Scientist: The target is alpha-D-glucose 1-phosphate phosphatase YihX from Chloroflexota: MKKNFAFLFDFGNVLVRWDMHNIFDAHFPSPAAVDAFLKEIRFFEWNALMDGGLPFSEGVARASAQYPQYAHLFRLWDERWLETVREPIEGSVAIVRRLKRAGHPLYILSNVSHEKFPQAQQAHPFLALFDEIFMSSRLGVNKPDPRAYRLALQGMERPADEVVFIDDALPNVEAARGLGIASVHFQSPRQLEGELKQMGVL

The starting nanobody, numbered sequentially along its chain, is: QVQLVESGGGLVRPGGSLRLSCAASGSLLSFSRMGWYRQAPGKQRELVARIFRNGNIEYADSVKGRFTISRDNAKNAVYLQMNSLKPEDTAVYYCNAVDQENFLLKYWGQGTQVTVSS

Here is the predicted structure of the unmutated complex.
């Protein structure tokens, strides 16, 4: 008898493309200049604060105090967040629909702010296929912190050996595996499909 | 303040039926899921059935085919139709709801006794 796994998906770069260039390209002379800006301000460390529960208003205020010359760009991130996650990865969505039709429970564990994620839910109807969405800002911890996975398992009311985790970030995958959660390091929809077939779930 | 109120418990003979109802009272809260758990004397509380806002349903294996869960999202209410009842279904049945925005916020009713006995 096939094991009835629940599937725990990452959102960004697994189900939708996440691309800051969608909003910043118009404000810099080149894509390389955008990359240099993101590095200068340590964008991902700053954004991780809001993913962890810091209000966007406070995050913008702090970044604006440190880099006053970029205040309008921090506001842009706050105001146009949805545009950075506008494109579904259609191959992944197709896999999600197949898993749903096969009767598998579907969940999301995302490093994301609860202030922003409802916009994605309205823009991406396929998100209604998921039973629950675990947002790091509601958990109070980000992946790869083990507490994020333990809280997600608690929310699903499932042991680790009944869950398959899919994420594009290797540290997130390794942390899940360390807790006994079977995990796929997502690289492409075709690679994911092959791995799920090898597990006997597709 | 969210309050879950169960009704419909009672004493029934083996093979009989009961219908449990649970309604949430309180302000404008929305729930990602509602469900029924049960606890027999000396045992741990266990999931019986739960229904998600998107309509997905999960049943414990021991009740599949005998119990049916349904939900009225507009009333924040959940129902459990229990058919072909067995003595092993004897327990206190608890209504449960999980907050739509914060899955760690879980609400429990006070419980309703179901007794299946000759």
């Amino acid at each position: 008898m096939k094991k009835n796994f629940a599937f725990l998906f990452d959102f960004g770069n697994v189900l939708v493309r996440w691309d800051m260039h969608n909003i910043f390209d118009a404000h810099f002379p080149s894509p390389a200049a955008v990359d240099a800006f993101l590095k200068e301000i340590r964008f991902f460390e700053w954004n991780a604060l809001m993913d962890g529960g810091l209000p966007f208003s406070e995050g913008v205020a702090r970044a604006s105090a440190q880099y006053p010359q970029y205040a309008h760009l921090f506001r842009l991130w706050d105001e146009r967040w949805l545009e950075t996650v506008r494109e579904p990865i259609e191959g992944s969505v197709a896999i999600v629909r197949r898993l749903k039709r096969a009767g598998h429970p579907l969940y999301i564990l995302s490093n994301v702010s609860h202030e922003k994620f409802p916009q994605a839910q309205q823009a991406h109807p396929f998100l209604a296929l998921f039973d629950e969405i675990f947002m790091s800002s509601r958990l109070g911890v980000n992946k790869p912190d083990p507490r994020a996975y333990r809280l997600a398992l608690q929310g699903m009311e499932r042991p680790a050996d009944e869950v398959v985790f899919i994420d594009d970030a290797l540290p997130n995958v390794e942390a899940a595996r360390g807790l006994g959660i079977a995990s796929v390091h997502f690289q492409s929809p075709r690679q994911l499909e092959g791995e799920l077939k090898q597990m006997g779930v597709l | 303040q969210v309050q879950l109120v169960e009704s419909g418990g009672g004493l029934v003979r083996p093979g009989g039926s009961l219908r449990l109802s649970c309604a949430a009272s309180g302000s404008l809260l929305s729930f990602s899921r509602m469900g029924w758990y049960r606890q027999a004397p000396g045992k741990q509380r266990e999931l019986v059935a739960r229904i998600f806002r998107n309509g997905n349903i999960e049943y414990a294996d021991s009740v599949k085919g005998r119990f049916t869960i349904s939900r009225d999202n507009a009333k924040n209410a959940v129902y459990l139709q229990m058919n072909s009842l067995k003595p092993e279904d004897t327990a206190v049945y608890y209504c449960n709801a999980v907050d739509q925005e914060n899955f760690l916020l879980k609400y429990w009713g006070q419980g309703t006794q179901v007794t299946v006995s000759s």

Colleague: All the structures and binding outcomes here are computed predictions, not measurements.

Scientist: What does p.Arg53Leu do in the binder's CDR2?

Colleague: It is predicted to be harmless but no help, so the parent sequence stays. Neither arginine nor leucine keeps a consistent contact with the target.

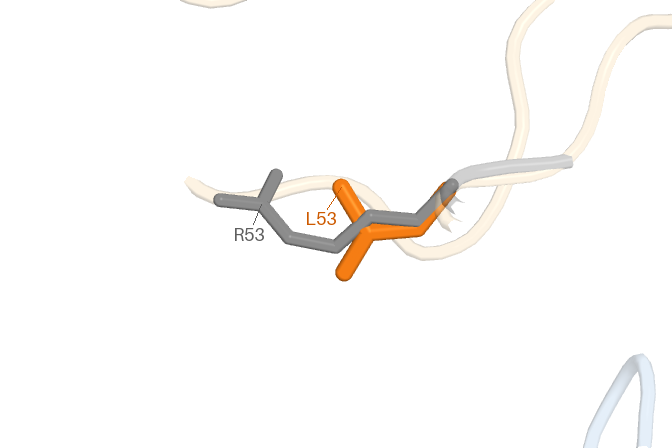
Close-up of p.Arg53Leu, old side chain gray and new orange, with no target residue (otherwise blue) near enough to draw. Here and below, any dashes link polar atoms that lie close in one sampled model; a bond that most other predictions lack is treated as absent in the text.

Scientist: And p.Glu58Phe, also in CDR2?

Colleague: That is a large predicted loss. Glu58 forms a salt bridge with target Arg158, which phenylalanine cannot make. This may be the cause, but the candidate cannot be placed reliably on the target.

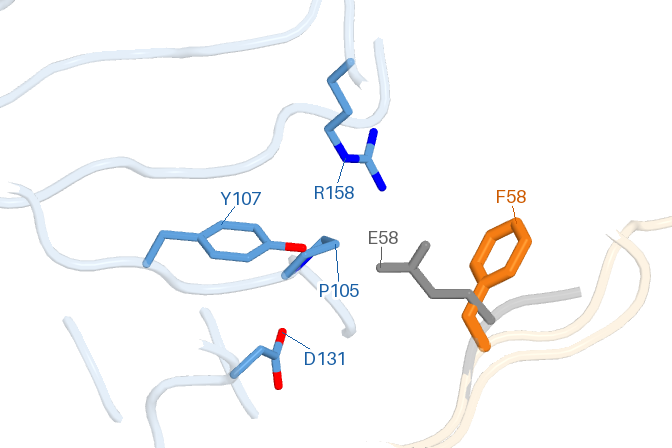
The p.Glu58Phe site with target Pro105, Tyr107, Asp131 and Arg158.

Scientist: How does p.Ser32Lys fare in CDR1?

Colleague: It ranks lower. A hydrogen bond to target Glu132 becomes a salt bridge, but binder Arg33 and Tyr37 lose packing, and binder Glu101 loses its backbone hydrogen bond to target Arg138. The longer side chain may unsettle its surroundings.

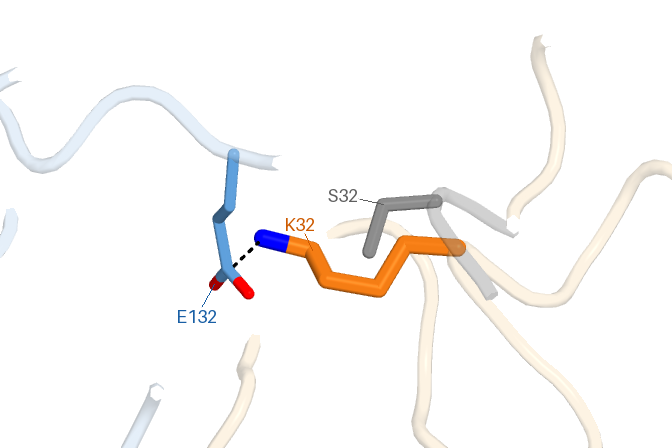
The p.Ser32Lys site beside target Glu132.

Scientist: What about p.Lys106Arg in CDR3?

Colleague: It scores about level with the parent sequence and is not kept. Arginine preserves the salt bridge to target Glu157 and adds a hydrogen bond to the Gly155 backbone, while binder Leu104 loses its packing against target Leu151.

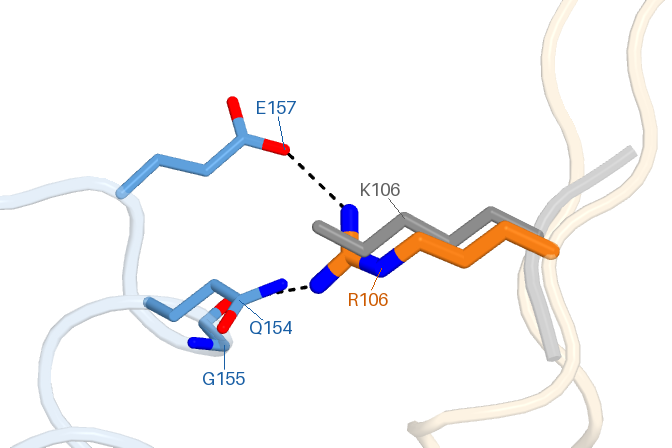
The p.Lys106Arg site with target Gln154, Gly155 and Glu157.

Scientist: And p.Phe103Asn, in the same loop?

Colleague: The modelled interface improves, and this becomes the parent sequence. Phenylalanine lies against target Phe134, Leu139, Leu151 and Gly155. Asparagine keeps the Phe134 contact and hydrogen-bonds to the backbone of Ile133, in a target strand. Binder Asn54 and Asn102 also gain contacts, and together these may outweigh the lost hydrophobic packing.

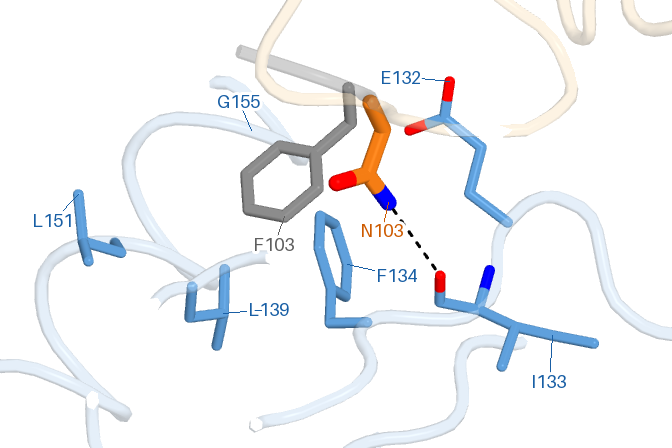
The p.Phe103Asn site with target Ile133, Phe134, Leu139 and Leu151.

Scientist: What if p.Asn54Gln and p.Asn56Leu in CDR2 join p.Val98Tyr in CDR3?

Colleague: The candidate scores far below the parent sequence. Asn54 hydrogen-bonds to target Asp131 and the backbone of Ala128, Leu129 and Phe130, whereas glutamine only grazes that patch. Leu56 trades a hydrogen bond to target Asp131 for packing against Pro105, and position 98 stays marginal. The binder also shifts, and no single substitution can be blamed.

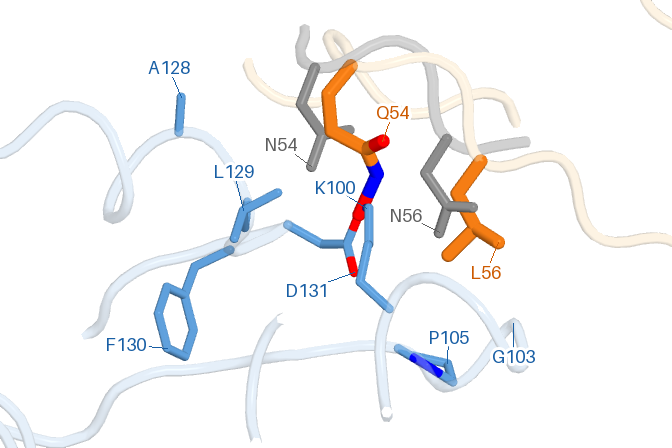
The p.Asn54Gln and p.Asn56Leu sites with target Pro105 and Ala128 through Asp131.

Scientist: How about p.Asn56Ser alone?

Colleague: It brings a predicted gain and is carried forward. Asparagine engages only target Asp131 in the parent sequence, while serine hydrogen-bonds to both Asp131 and Lys100. A small hydroxyl seems to suit this charged pair.

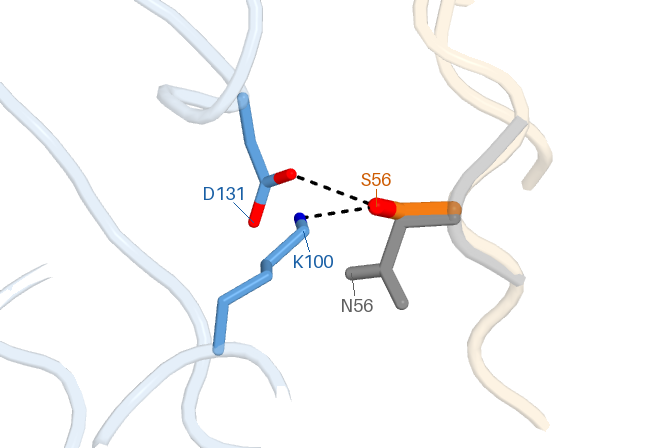
The p.Asn56Ser site with target Lys100 and Asp131.

Scientist: And p.Ser56Tyr at that position?

Colleague: The modelled interface deteriorates sharply. Tyrosine rests against target Pro105 and Asp131 and bonds to the Gly103 backbone, but gives up serine's hydrogen bonds. Its hydroxyl probably sits too far out to replace them.

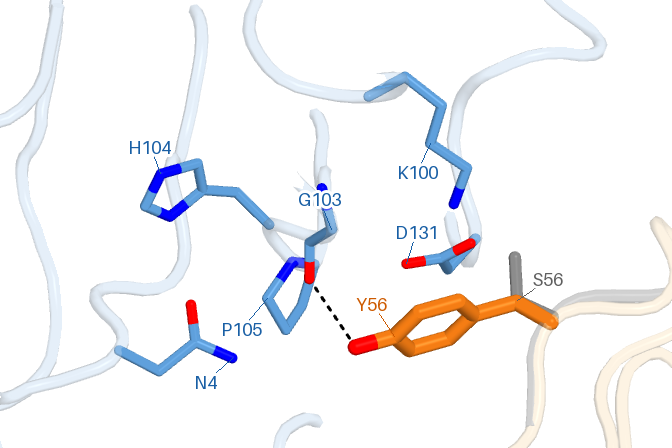
The p.Ser56Tyr site with target Lys100, Gly103, Pro105 and Asp131.

Scientist: What comes of combining p.Ser32Arg, p.Asn54Ala and p.Lys106Arg, one in each CDR?

Colleague: A large predicted loss. Arg32 touches target Glu132 without serine's hydrogen bond, Ala54 loses asparagine's bonding network, and Arg106 retains the bridge to target Glu157. Since p.Lys106Arg alone is neutral in an earlier parent sequence, suspicion falls on the other two.

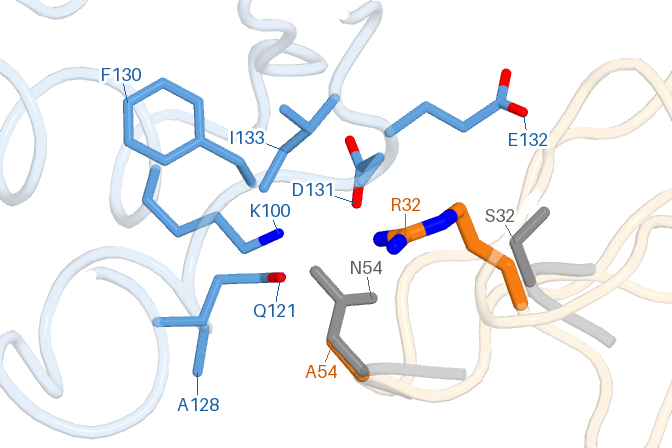
The p.Asn54Ala and p.Ser32Arg sites with target Ala128, Phe130, Asp131 and Glu132.

Scientist: And p.Ser56Ile with the CDR3 substitutions p.Glu101Ile and p.Asn102Asp?

Colleague: This candidate ranks far lower. Ile56 touches target Lys100 but cannot supply serine's hydrogen bonds. Position 101 loses its backbone bond to target Arg138, against which position 102 still packs. Binder Asn54 also loses bonds to the target backbone, so the damage may have several sources.

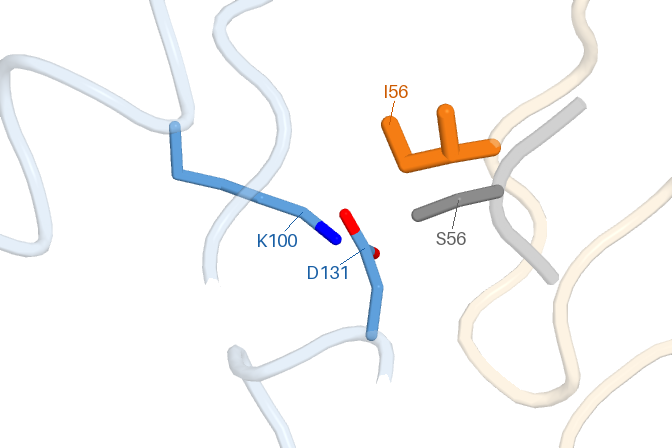
The p.Ser56Ile site with target Lys100 and Asp131.

Scientist: What does p.Arg33Asn do in CDR1?

Colleague: It is predicted to be very harmful. Arg33 forms salt bridges with target Glu132 and Glu157 and bonds to the Gly155 backbone. Asparagine manages only a hydrogen bond to Glu132, and binder Lys106 loses its salt bridge too. Spanning those acids apparently takes both length and positive charge.

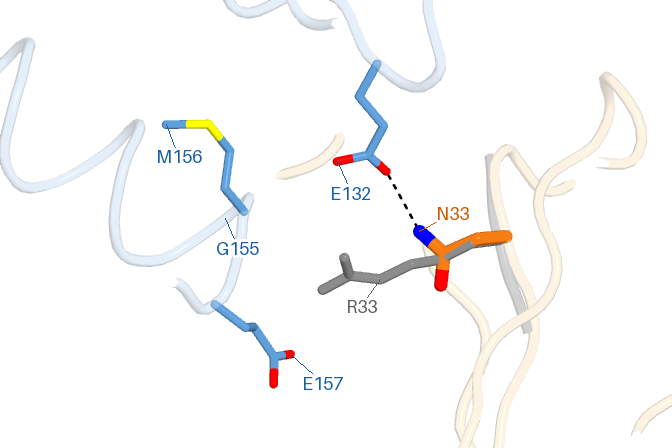
The p.Arg33Asn site with target Glu132, Gly155 and Glu157.

Scientist: How about p.Leu28Gly in CDR1 with p.Asn103Leu and p.Leu104Thr in CDR3?

Colleague: The candidate scores above the parent sequence and replaces it. Leu103 gives up the bond to target Ile133 and packs against Glu132 as well as Phe134. Position 104 leaves target Leu139 and merely brushes Leu151, while position 28 has no lasting contact either way. These contacts do not readily explain the gain, which belongs to the set as a whole.

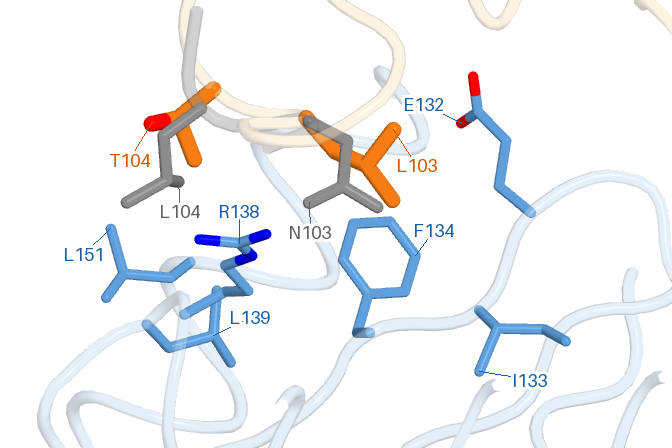
The p.Asn103Leu and p.Leu104Thr sites with target Glu132, Ile133, Phe134, Leu139 and Leu151.

Scientist: And p.Arg33Asn together with p.Phe52Gly and p.Ser56Gln in CDR2?

Colleague: They rank far lower, with no dependable model of the complex. They remove Arg33's charge, Ser56's hydroxyl and the Phe52 ring that lies against target Asp131 and Glu132. Their separate shares are unknown, although p.Arg33Asn is already costly alone.

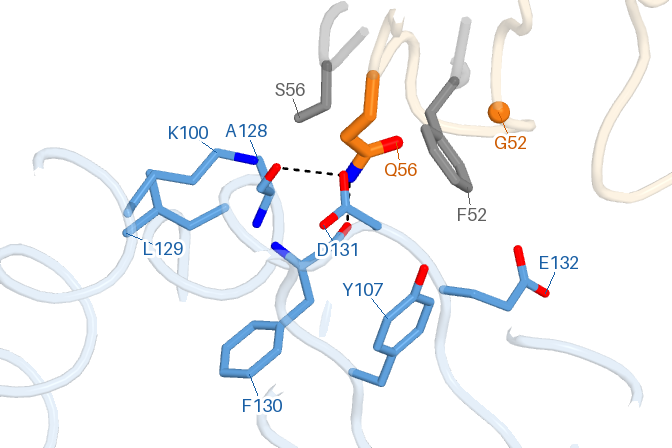
The p.Ser56Gln and p.Phe52Gly sites with target Lys100, Asp131 and Glu132.

Scientist: What about p.Asn54Gly by itself?

Colleague: That is a predicted loss. Asparagine bonds to target Asp131 and the backbone of Ala128 and Phe130, while glycine holds no stable contact. This suggests that the amide itself contributes.

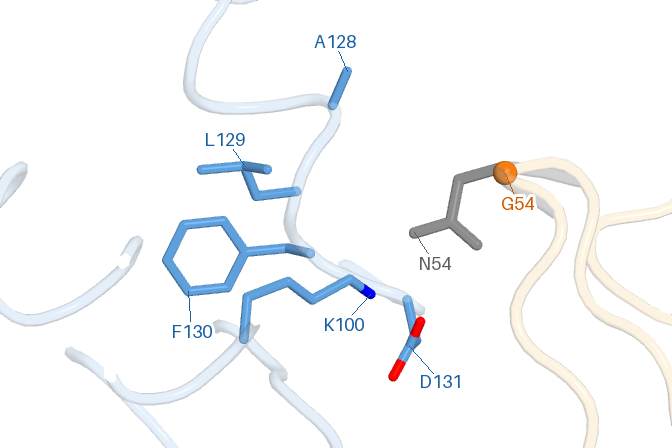
The p.Asn54Gly site with target Ala128, Phe130 and Asp131.

Scientist: How do p.Ser32Val, p.Arg50His and p.Leu103Gln fare, across the three CDRs?

Colleague: The modelled interface deteriorates greatly, and the binder sits differently. His50 lacks arginine's salt bridge to target Glu157 and its bond to the Met156 backbone. Val32 and Gln103 leave target Glu132, the former for Gln187 and the latter for Asn13, Asp168, Phe186 and Gln187. New contacts need not mean a better fit.

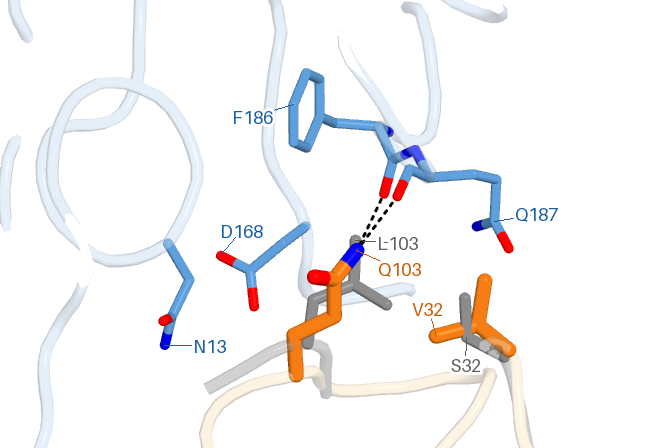
The p.Leu103Gln and p.Ser32Val sites, with the old binder laid onto the new pose, near target Asn13, Asp168, Phe186 and Gln187.

Scientist: And p.Phe52Trp in CDR2?

Colleague: It scores far below the parent sequence. Tryptophan keeps the packing against target Asp131 and Glu132 and even adds a hydrogen bond to Glu132. Its bulk may be a problem, but the contacts do not explain the loss.

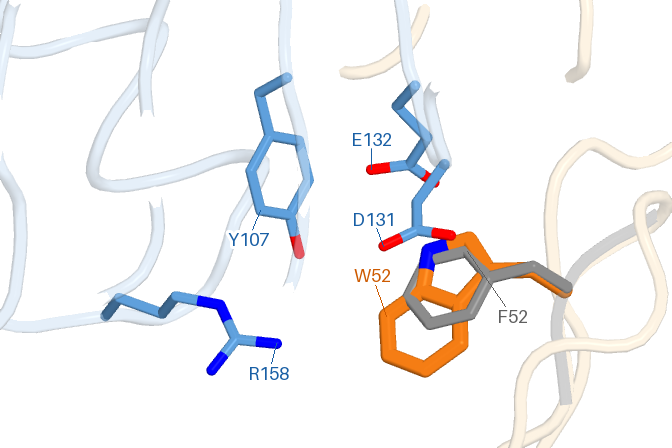
The p.Phe52Trp site with target Tyr107, Asp131, Glu132 and Arg158.

Scientist: Which design ranks highest overall?

Colleague: The one carrying p.Leu28Gly, p.Asn56Ser, p.Phe103Leu and p.Leu104Thr, which scores far above the start and has a confidently predicted interface: QVQLVESGGGLVRPGGSLRLSCAASGSGLSFSRMGWYRQAPGKQRELVARIFRNGSIEYADSVKGRFTISRDNAKNAVYLQMNSLKPEDTAVYYCNAVDQENLTLKYWGQGTQVTVSS

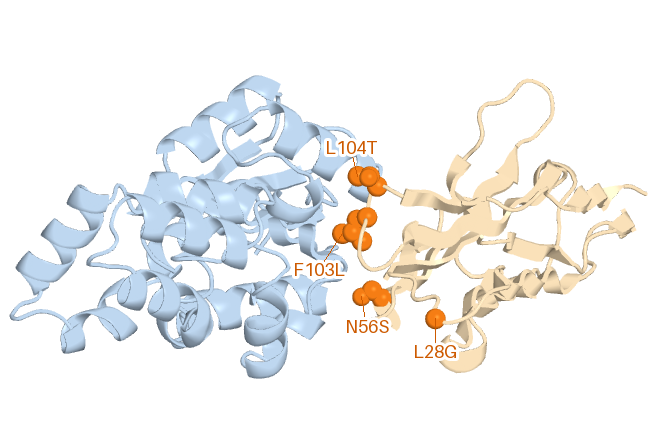
The whole final complex, target pale blue and binder pale orange, with side chains that differ from the start as orange spheres.

Scientist: So what does this target want from a binder?

Colleague: The predictions favor charged and polar partners for its acidic Asp131, Glu132 and Glu157. Binder Arg33 spans the two glutamates, while Arg50, Lys106 and framework Tyr37 also engage Glu157. Binder Glu58 and Glu101 pair with target Arg158 and Arg138, respectively.

They also favor compact hydrogen-bonding residues on the binder, namely Ser32, Asn54 and Ser56, with phenylalanine at 52. At 103, beside target Phe134, asparagine ranks above phenylalanine, and leucine is supported only alongside its companion substitutions. They argue against longer side chains at 32 or 56, tryptophan at 52, and giving up Arg33, Asn54 or Glu58.